# Fitting a nanobody to UlaG, mutation by mutation

The surface this nanobody covers is a patchwork of loops and helices, with charged side chains scattered around methionine, phenylalanine and histidine. It belongs to the L-ascorbate metabolism protein UlaG of Methanococcus maripaludis, a member of the beta-lactamase superfamily.

Target sequence: MKIQLVRHATILLTIEDKIILVDPMLSPKGEMSPVLGVKNQNNNPLSELPFEINLDKIDAVLLTHTHRDHFDDFAVKLLPKNTLIICQPEDLNKLTDLGFKNVNPVQNRGKFLGFEFIKTPAKHGTGEIGEKMAPVSGFVIMPSCKKSIYISGDTIWFEELKNVLNEHKPDISVVFSGAAKFSEGDPITMTKEDIYKFCSFLNDGNVIFTHMDSWNHCNLSRNELKEFLEENNLSNRVYVPDNGEIIIL

Starting nanobody (VHH, 122 residues): EVQLVESGGGVVQPGRSLRLSCAASGFILGLEVMHWVRQAPGKGLEWIGNILLLGNKDYNPSLKSLVTISRDDSTNTLYLQMNSLRAEDTAIYYCARSKSGGTTDPELFDYWGKGTLVTVSS

Backbone model:
Amino acid sequence: MKIQLVRHATILLTIEDKIILVDPMLSPKGEMSPVLGVKNQNNNPLSELPFEINLDKIDAVLLTHTHRDHFDDFAVKLLPKNTLIICQPEDLNKLTDLGFKNVNPVQNRGKFLGFEFIKTPAKHGTGEIGEKMAPVSGFVIMPSCKKSIYISGDTIWFEELKNVLNEHKPDISVVFSGAAKFSEGDPITMTKEDIYKFCSFLNDGNVIFTHMDSWNHCNLSRNELKEFLEENNLSNRVYVPDNGEIIIL
Amino acid sequence: EVQLVESGGGVVQPGRSLRLSCAASGFILGLEVMHWVRQAPGKGLEWIGNILLLGNKDYNPSLKSLVTISRDDSTNTLYLQMNSLRAEDTAIYYCARSKSGGTTDPELFDYWGKGTLVTVSS
Repeated sequence: MKIQLVRHATILLTIEDKIILVDPMLSPKGEMSPVLGVKNQNNNPLSELPFEINLDKIDAVLLTHTHRDHFDDFAVKLLPKNTLIICQPEDLNKLTDLGFKNVNPVQNRGKFLGFEFIKTPAKHGTGEIGEKMAPVSGFVIMPSCKKSIYISGDTIWFEELKNVLNEHKPDISVVFSGAAKFSEGDPITMTKEDIYKFCSFLNDGNVIFTHMDSWNHCNLSRNELKEFLEENNLSNRVYVPDNGEIIIL
Repeated sequence: EVQLVESGGGVVQPGRSLRLSCAASGFILGLEVMHWVRQAPGKGLEWIGNILLLGNKDYNPSLKSLVTISRDDSTNTLYLQMNSLRAEDTAIYYCARSKSGGTTDPELFDYWGKGTLVTVSS
């Protein structure tokens, strides 16, 4: 299985001979306005795409949700309209209204490309902020008889996530981090403390952390996370990839 | 106390452009899901579009080419830019806020402005 970080939460998965593009945010650096009310007011994304993705060779797009940092106007413009899109049910109408012809919501589980896709709960912050950020989802991808992969979506550590990990025991987890935060409220994606809890609870398999250094509301950098992981003896099964980096597991 | 005050309405000739403002007080506009809605004479509410906390903008497909939503955090103000106005764009225009990021149904919006009238007439 090949996992390539493109940028932020945009990931290329190669599973057997199938290529899945997760959460395409395809804009050039600085194309989108910053999240308002936070200290860093640079335009997003904060970095360039590391390479040009051949969108004609993508077998499917997997969308955890449709916020600007996970699905942007460039993705709408550039993706072929007959692209197989796998998404949460709440995104069906938006995607069909944007002209996509092959939109496939997953209520609980579905089968695509010969793989099983299981929708998992995600909690995108606490309190009122969390309600305003919903709906969001994660996914478990189960190939025929090979390693399973969990895509967290935008979530904090929360009680139902324990049930996801106990039920599925994923061999590979891609966890969206960055400790994203608005001017008020708690973080809305995993903090380093949440990551410690995640890695302590799921103490087997490989974990890849993404969703960092690319948007102005993310307060946890890749370098800070690497230092934290080393200090806590977690660096041997955990990856914090740079943009464009390929991980083969 | 939450207040939403629309302004910028009036009589405008067909083919012209108009920018509406919605001044928010009592809350931080950038931390809310904000919408524009209109009601033409004798018609129901028509959702125009919204802007989410991360700056995502969604539009009614029938109006997408005619409108642009923006906001200014420093003035706590929401804007609706309308272009190439036609007589059928005559309506009362409202700004509103919702509790959820996933709804476009105006019946689920929890706070509304009083509206500003736009009349497109030669």

Every structure and binding effect here is computed, not measured. Residues are numbered sequentially along each chain, without an antibody numbering scheme, and CDR1, CDR2 and CDR3 are the binder's variable loops. Each variant is built on the running best, initially the starting design.

## 1. Position 100

Consider serine 100 to lysine in CDR3: does it raise, lower or preserve predicted binding? It preserves it, and the running best stays. Serine grazes the target's Glu131, and lysine also brushes its Lys132, but the added charge forms no salt bridge.

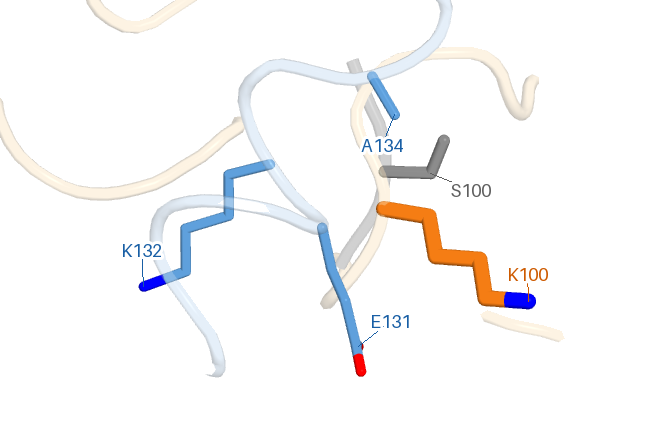
Serine 100 to lysine, with the old side chain gray, the new one orange, and target Glu131, Lys132 and Ala134 blue. In every panel, a dashed line is a polar contact in that particular model; the text goes by what most predictions agree on, which may be fewer bonds.

## 2. Position 28

Does isoleucine 28 to leucine in CDR1 compromise predicted binding? No, it roughly matches the running best, which is retained. Isoleucine only skims target Glu184 and leucine makes no lasting contact, so there seems little to lose.

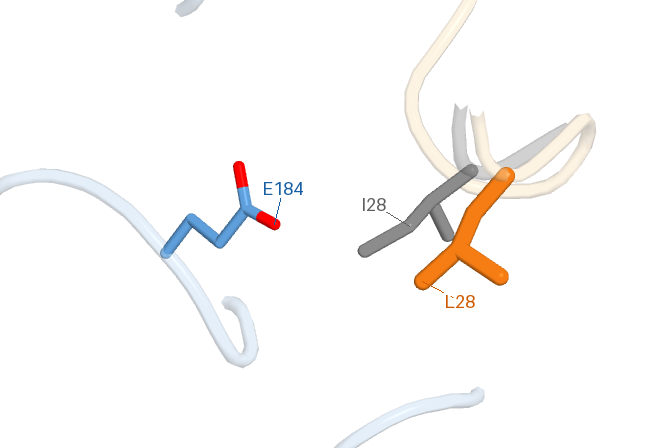
Isoleucine 28 to leucine, with target Glu184.

## 3. Positions 32 and 53

What is expected of glutamate 32 to glutamine in CDR1 with leucine 53 to lysine in CDR2? Binding is likely much impaired, and both are dropped. Binder Glu32 forms a salt bridge with target Lys132, while Leu53 rests against that lysine and the target's Met133 and Phe182. The variant cannot be placed reliably. Plausibly, removing a negative charge and adding a positive one makes the binder a poor neighbor for Lys132.

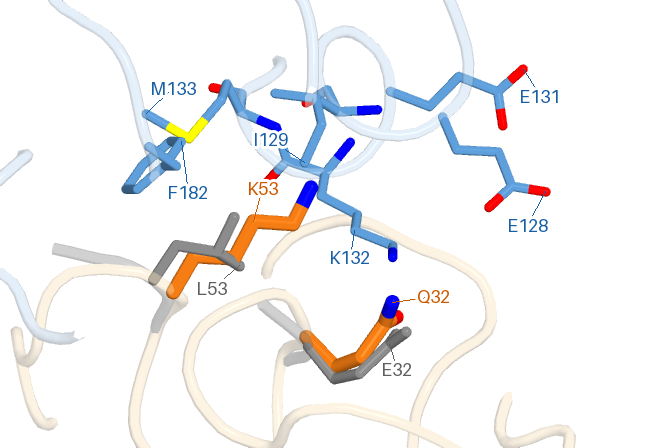
Leucine 53 to lysine and glutamate 32 to glutamine, overlaid on the earlier pose near target Lys132, Met133 and Phe182.

## 4. Position 31

Take leucine 31 to asparagine in CDR1: does modelled binding rise, fall or hold? It falls, so leucine stays. Leu31 lies against target Phe182 and Glu184, and its backbone hydrogen-bonds to target Lys132. The variant's binding position is uncertain, but a polar amide is probably a poorer partner for the phenylalanine ring.

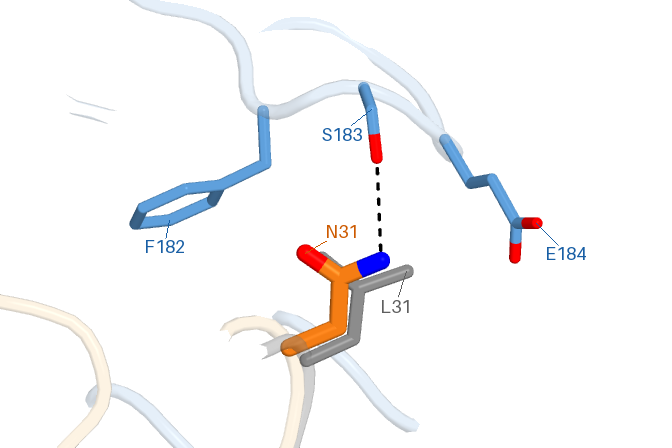
Leucine 31 to asparagine, with target Phe182, Ser183 and Glu184.

## 5. Positions 28 and 54

Does isoleucine 28 to leucine, with leucine 54 to aspartate in CDR2, compromise predicted binding? No, it is a large improvement, and both mutations enter the running best. Position 28 still just grazes target Glu184, and that mutation was neutral alone, which points to Asp54.

Leu54 contacts the target's Val35, His67, Met133, Phe182 and His217. Aspartate keeps Met133, Phe182 and the backbone hydrogen bond to target Arg68. Elsewhere, binder Leu52 settles against target His67, and binder Asn56 loses its hydrogen bond to the backbone of target Thr66. A small acid may suit the nearby histidine and arginine, but it also sits close to the like-charged target Asp69, so the contacts do not fully explain the gain.

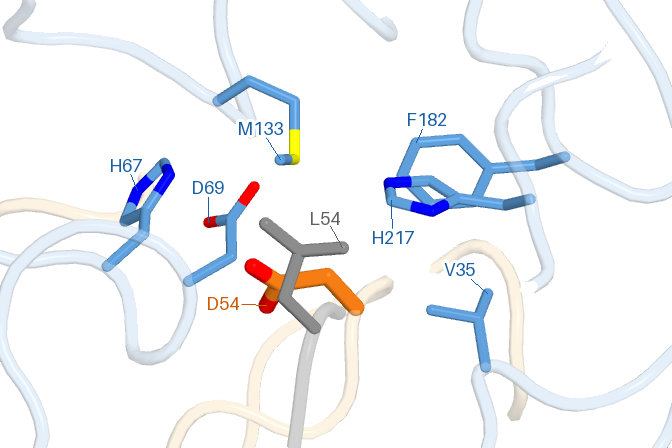
Leucine 54 to aspartate, with target Val35, His67, Asp69, Met133, Phe182 and His217.

## 6. Positions 52 and 55

What is the forecast for leucine 52 to isoleucine with glycine 55 to arginine, both in CDR2? Binding is likely far weaker, and neither is kept. Leu52 leans on target His67, and Gly55 lightly touches target Arg68. No dependable arrangement emerges for the variant. An arginine could crowd and repel Arg68, or isoleucine's branching could disturb the loop.

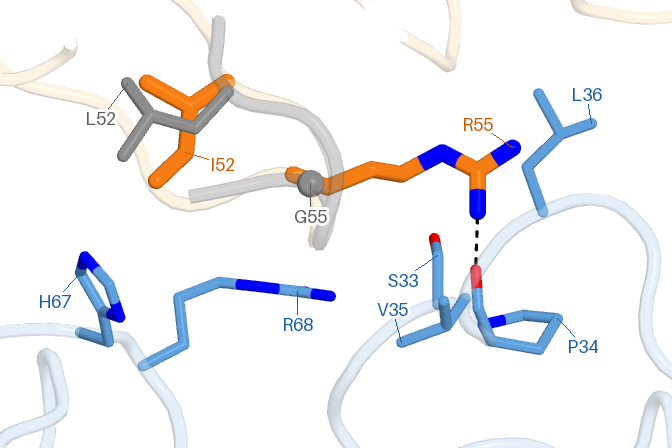
Glycine 55 to arginine and leucine 52 to isoleucine, near target Val35, Leu36, His67 and Arg68.

## 7. Positions 53 and 58

Consider leucine 53 to valine with aspartate 58 to tyrosine in CDR2: do they raise, lower or preserve computed binding? They lower it sharply and are discarded. Leu53 nestles among target Ile129, Lys132, Met133 and Phe182, and Asp58 forms a salt bridge with target Lys94. The new contacts are uncertain, but valine has less reach and tyrosine lacks the charge, so either could be responsible.

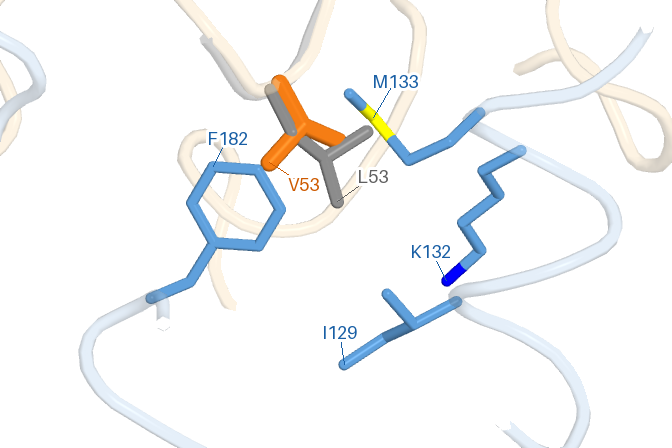
Leucine 53 to valine, overlaid on the earlier pose with target Ile129, Lys132, Met133 and Phe182.

## 8. Positions 55 and 102

Does glycine 55 to tyrosine in CDR2, with glycine 102 to alanine in CDR3, compromise predicted binding? Yes, severely, and both glycines stay. Gly55 brushes target Arg68, and Gly102 skims target Ala134 and Pro135. The variant finds no convincing fit. Despite touching so little, either glycine may provide clearance or a backbone shape that larger residues cannot.

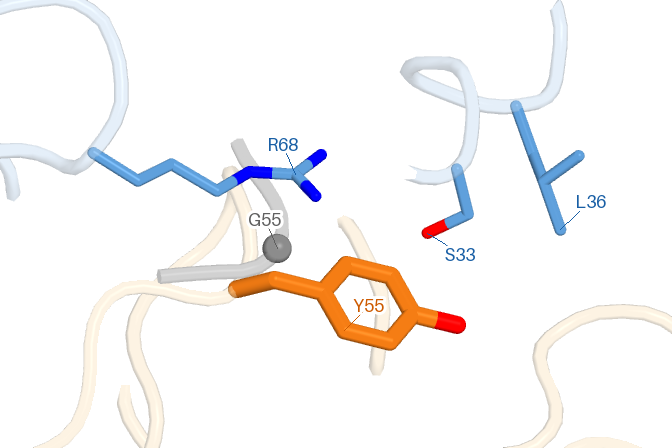
Glycine 55 to tyrosine, with target Ser33, Leu36 and Arg68.

## 9. Position 100

What is expected of serine 100 to lysine, now that the binder carries Leu28 and Asp54? Binding is likely improved, and Lys100 joins the running best. Both side chains only graze target Glu131 and Lys132, so the contacts offer no explanation. The same mutation was neutral in variant 1, suggesting that its effect depends on the rest of the binder.

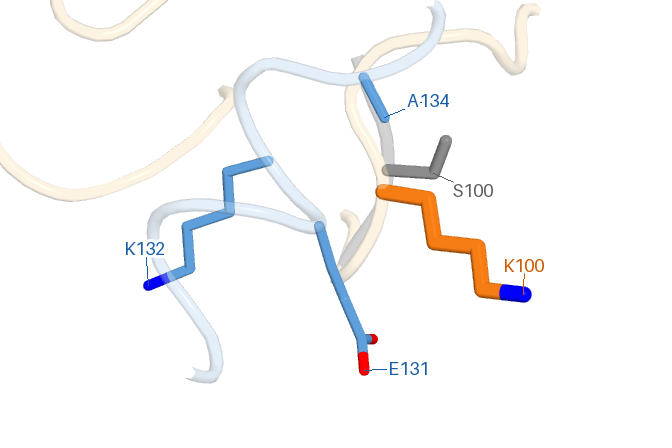
Serine 100 to lysine, with target Glu131, Lys132 and Ala134.

## 10. Positions 31 and 101

Take leucine 31 to aspartate in CDR1 with glycine 101 to aspartate in CDR3: does modelled binding rise, fall or hold? It falls steeply, and the running best stands. Leu31 rests on target Glu184, while Gly101 makes backbone-to-backbone hydrogen bonds with target Glu131 and Lys132. The variant has no trustworthy placement, but each new acid would approach a target glutamate, making repulsion a reasonable guess.

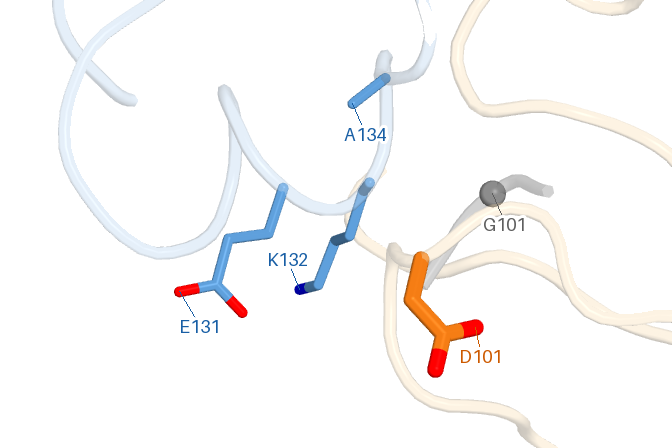
Glycine 101 to aspartate, overlaid on the earlier pose with target Glu131, Lys132 and Ala134.

## 11. Positions 56 and 102

Does asparagine 56 to tyrosine in CDR2, with glycine 102 to methionine in CDR3, compromise predicted binding? Yes, greatly, so neither carries forward. Asn56 fits against target His67 and Arg68 and hydrogen-bonds to the latter's backbone, while Gly102 brushes target Ala134 and Pro135. How the variant would sit is unclear, though added bulk at either site may hold the surfaces apart.

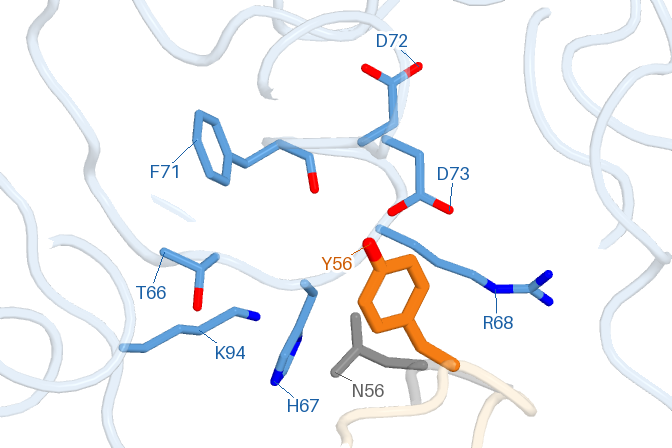
Asparagine 56 to tyrosine, overlaid on the earlier pose near target Thr66, His67, Arg68 and Lys94.

## 12. Position 31

What is the forecast for leucine 31 to glycine in CDR1? Binding is likely much impaired, and leucine remains. Glycine keeps the backbone hydrogen bond to target Lys132 but gives up the packing against target Glu184, and binder Leu53 loses target Ile129. Together with variant 4, this suggests that leucine's nonpolar bulk matters beyond the backbone bond.

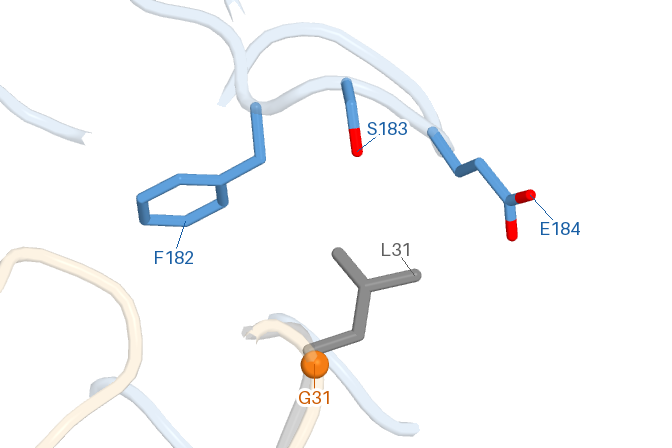
Leucine 31 to glycine, with target Phe182, Ser183 and Glu184.

## 13. Positions 52 and 54

Consider leucine 52 to phenylalanine with aspartate 54 to leucine in CDR2: do they raise, lower or preserve predicted binding? They lower it greatly and are set aside. Position 52 trades its packing on target His67 for a faint touch of target Lys132. Leu54 adds contacts with target His67 and His217 and keeps the backbone bond to target Arg68.

The surroundings shift too. Binder Leu31 moves from target Glu184 to Phe182, binder Leu53 loses target Ile129, and binder Asn56 loses its bond to the Arg68 backbone. Binder Lys64 gains a hydrogen bond to the backbone of target Asp97, and binder Lys99 a salt bridge with target Glu128. New contacts therefore need not mean a better design. The result fits a preference for Asp54, although Phe52 may share the blame.

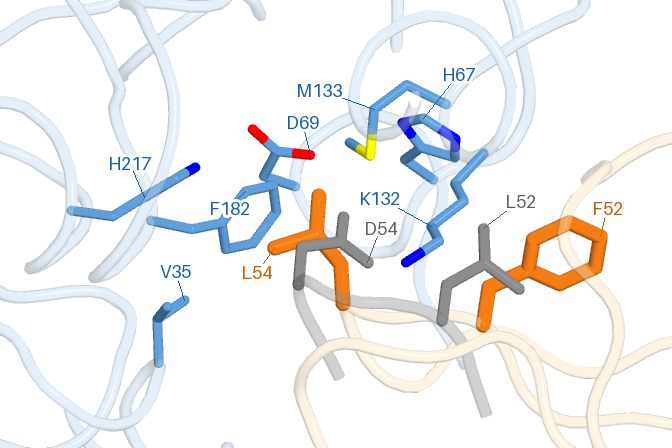
Aspartate 54 to leucine and leucine 52 to phenylalanine, near target His67, Asp69, Lys132, Met133, Phe182 and His217.

## 14. Position 33

Does valine 33 to phenylalanine in CDR1 compromise computed binding? Yes, by a wide margin, so valine stays. Val33 sits against target Lys132, which binder Leu31, Glu32, Leu53 and Gly101 also engage. The variant yields no reliable complex, probably because an aromatic ring is too large for this crowded spot.

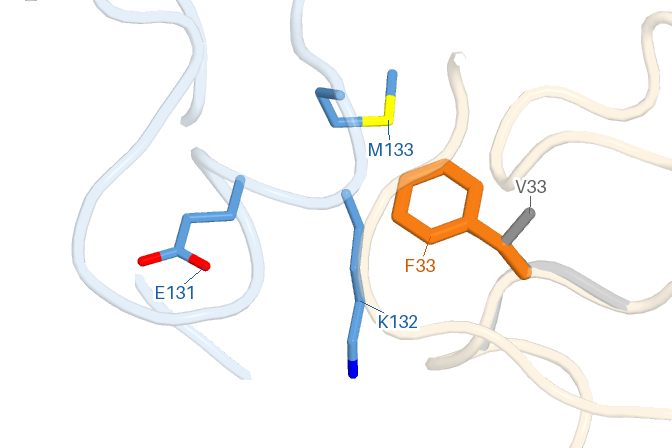
Valine 33 to phenylalanine, overlaid on the earlier pose with target Glu131, Lys132 and Met133.

## 15. Position 101

What is expected of glycine 101 to leucine in CDR3? Binding is likely far weaker, and glycine is retained. Gly101 pairs its backbone with that of target Glu131 and Lys132, whereas the leucine variant's contacts cannot be assigned. A side chain probably obstructs this close approach, which would also fit variant 10.

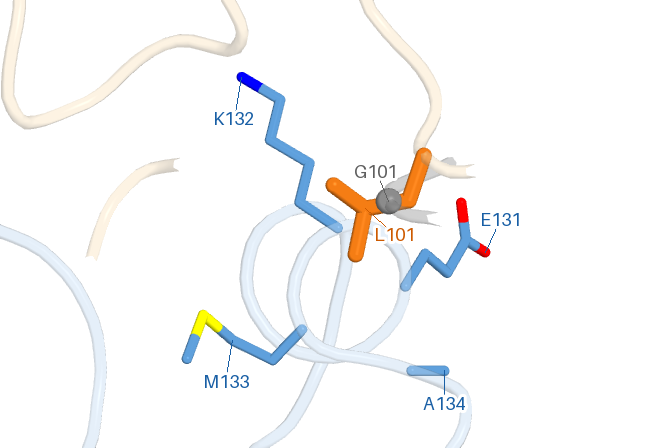
Glycine 101 to leucine, with target Glu131, Lys132, Met133 and Ala134.

## 16. Positions 28 and 56

Take leucine 28 to histidine in CDR1 with asparagine 56 to threonine in CDR2: does modelled binding rise, fall or hold? It rises, and both are kept. His28, like leucine, only skims target Glu184. Thr56 stops packing against target Arg68 but still hydrogen-bonds to its backbone and rests on target His67. Binder Asp54 picks up His67 as binder Leu52 releases it, and the binder's framework Arg71 meets target Leu36. The compact threonine may let CDR2 settle differently, but neither mutation can be credited alone.

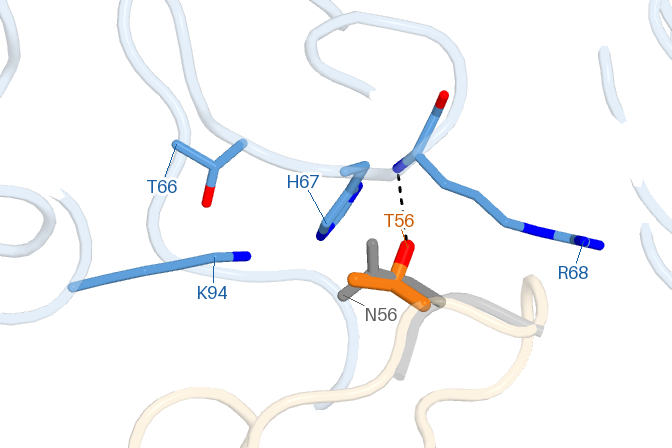
Asparagine 56 to threonine, with target Thr66, His67, Arg68 and Lys94.

## Which design comes out ahead?

Variant 16 is the overall best, predicted to bind far better than the start. It carries isoleucine 28 to histidine, leucine 54 to aspartate, asparagine 56 to threonine and serine 100 to lysine.

Final sequence: EVQLVESGGGVVQPGRSLRLSCAASGFHLGLEVMHWVRQAPGKGLEWIGNILLDGTKDYNPSLKSLVTISRDDSTNTLYLQMNSLRAEDTAIYYCARSKKGGTTDPELFDYWGKGTLVTVSS

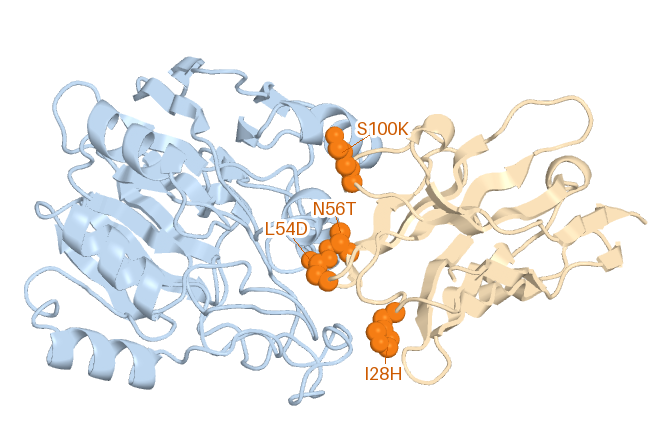
The whole final complex, with the target pale blue, the binder pale orange, and side chains that differ from the start as orange spheres.

## What does this target want from a binder?

The predictions favor a close fit around target Lys132 and the nonpolar Met133 and Phe182. The binder supplies it with leucines at 31 and 53, an acid at 32, a small hydrophobic residue at 33, and glycine at 101 for backbone pairing. Single mutations support the choices at 31, 33 and 101, while 32 and 53 were changed only in paired mutations.

Beside target His67 and Arg68, the predictions favor compact polar residues: aspartate at 54 and, less certainly, threonine at 56. Binder Asp58 adds a salt bridge to target Lys94, and framework residues extend the contact to target Leu36 and Asp97. At the edges, position 28 tolerates several side chains, and lysine at 100 helps in the design carrying Leu28 and Asp54.

The changes to avoid, by these predictions, are a polar or missing side chain at 31 and added bulk at 33 or 101. On the weaker evidence of paired mutations, the same goes for replacing Leu52, Leu53, Gly55 or Gly102, putting a large ring at 56, or removing the acids at 32 and 58.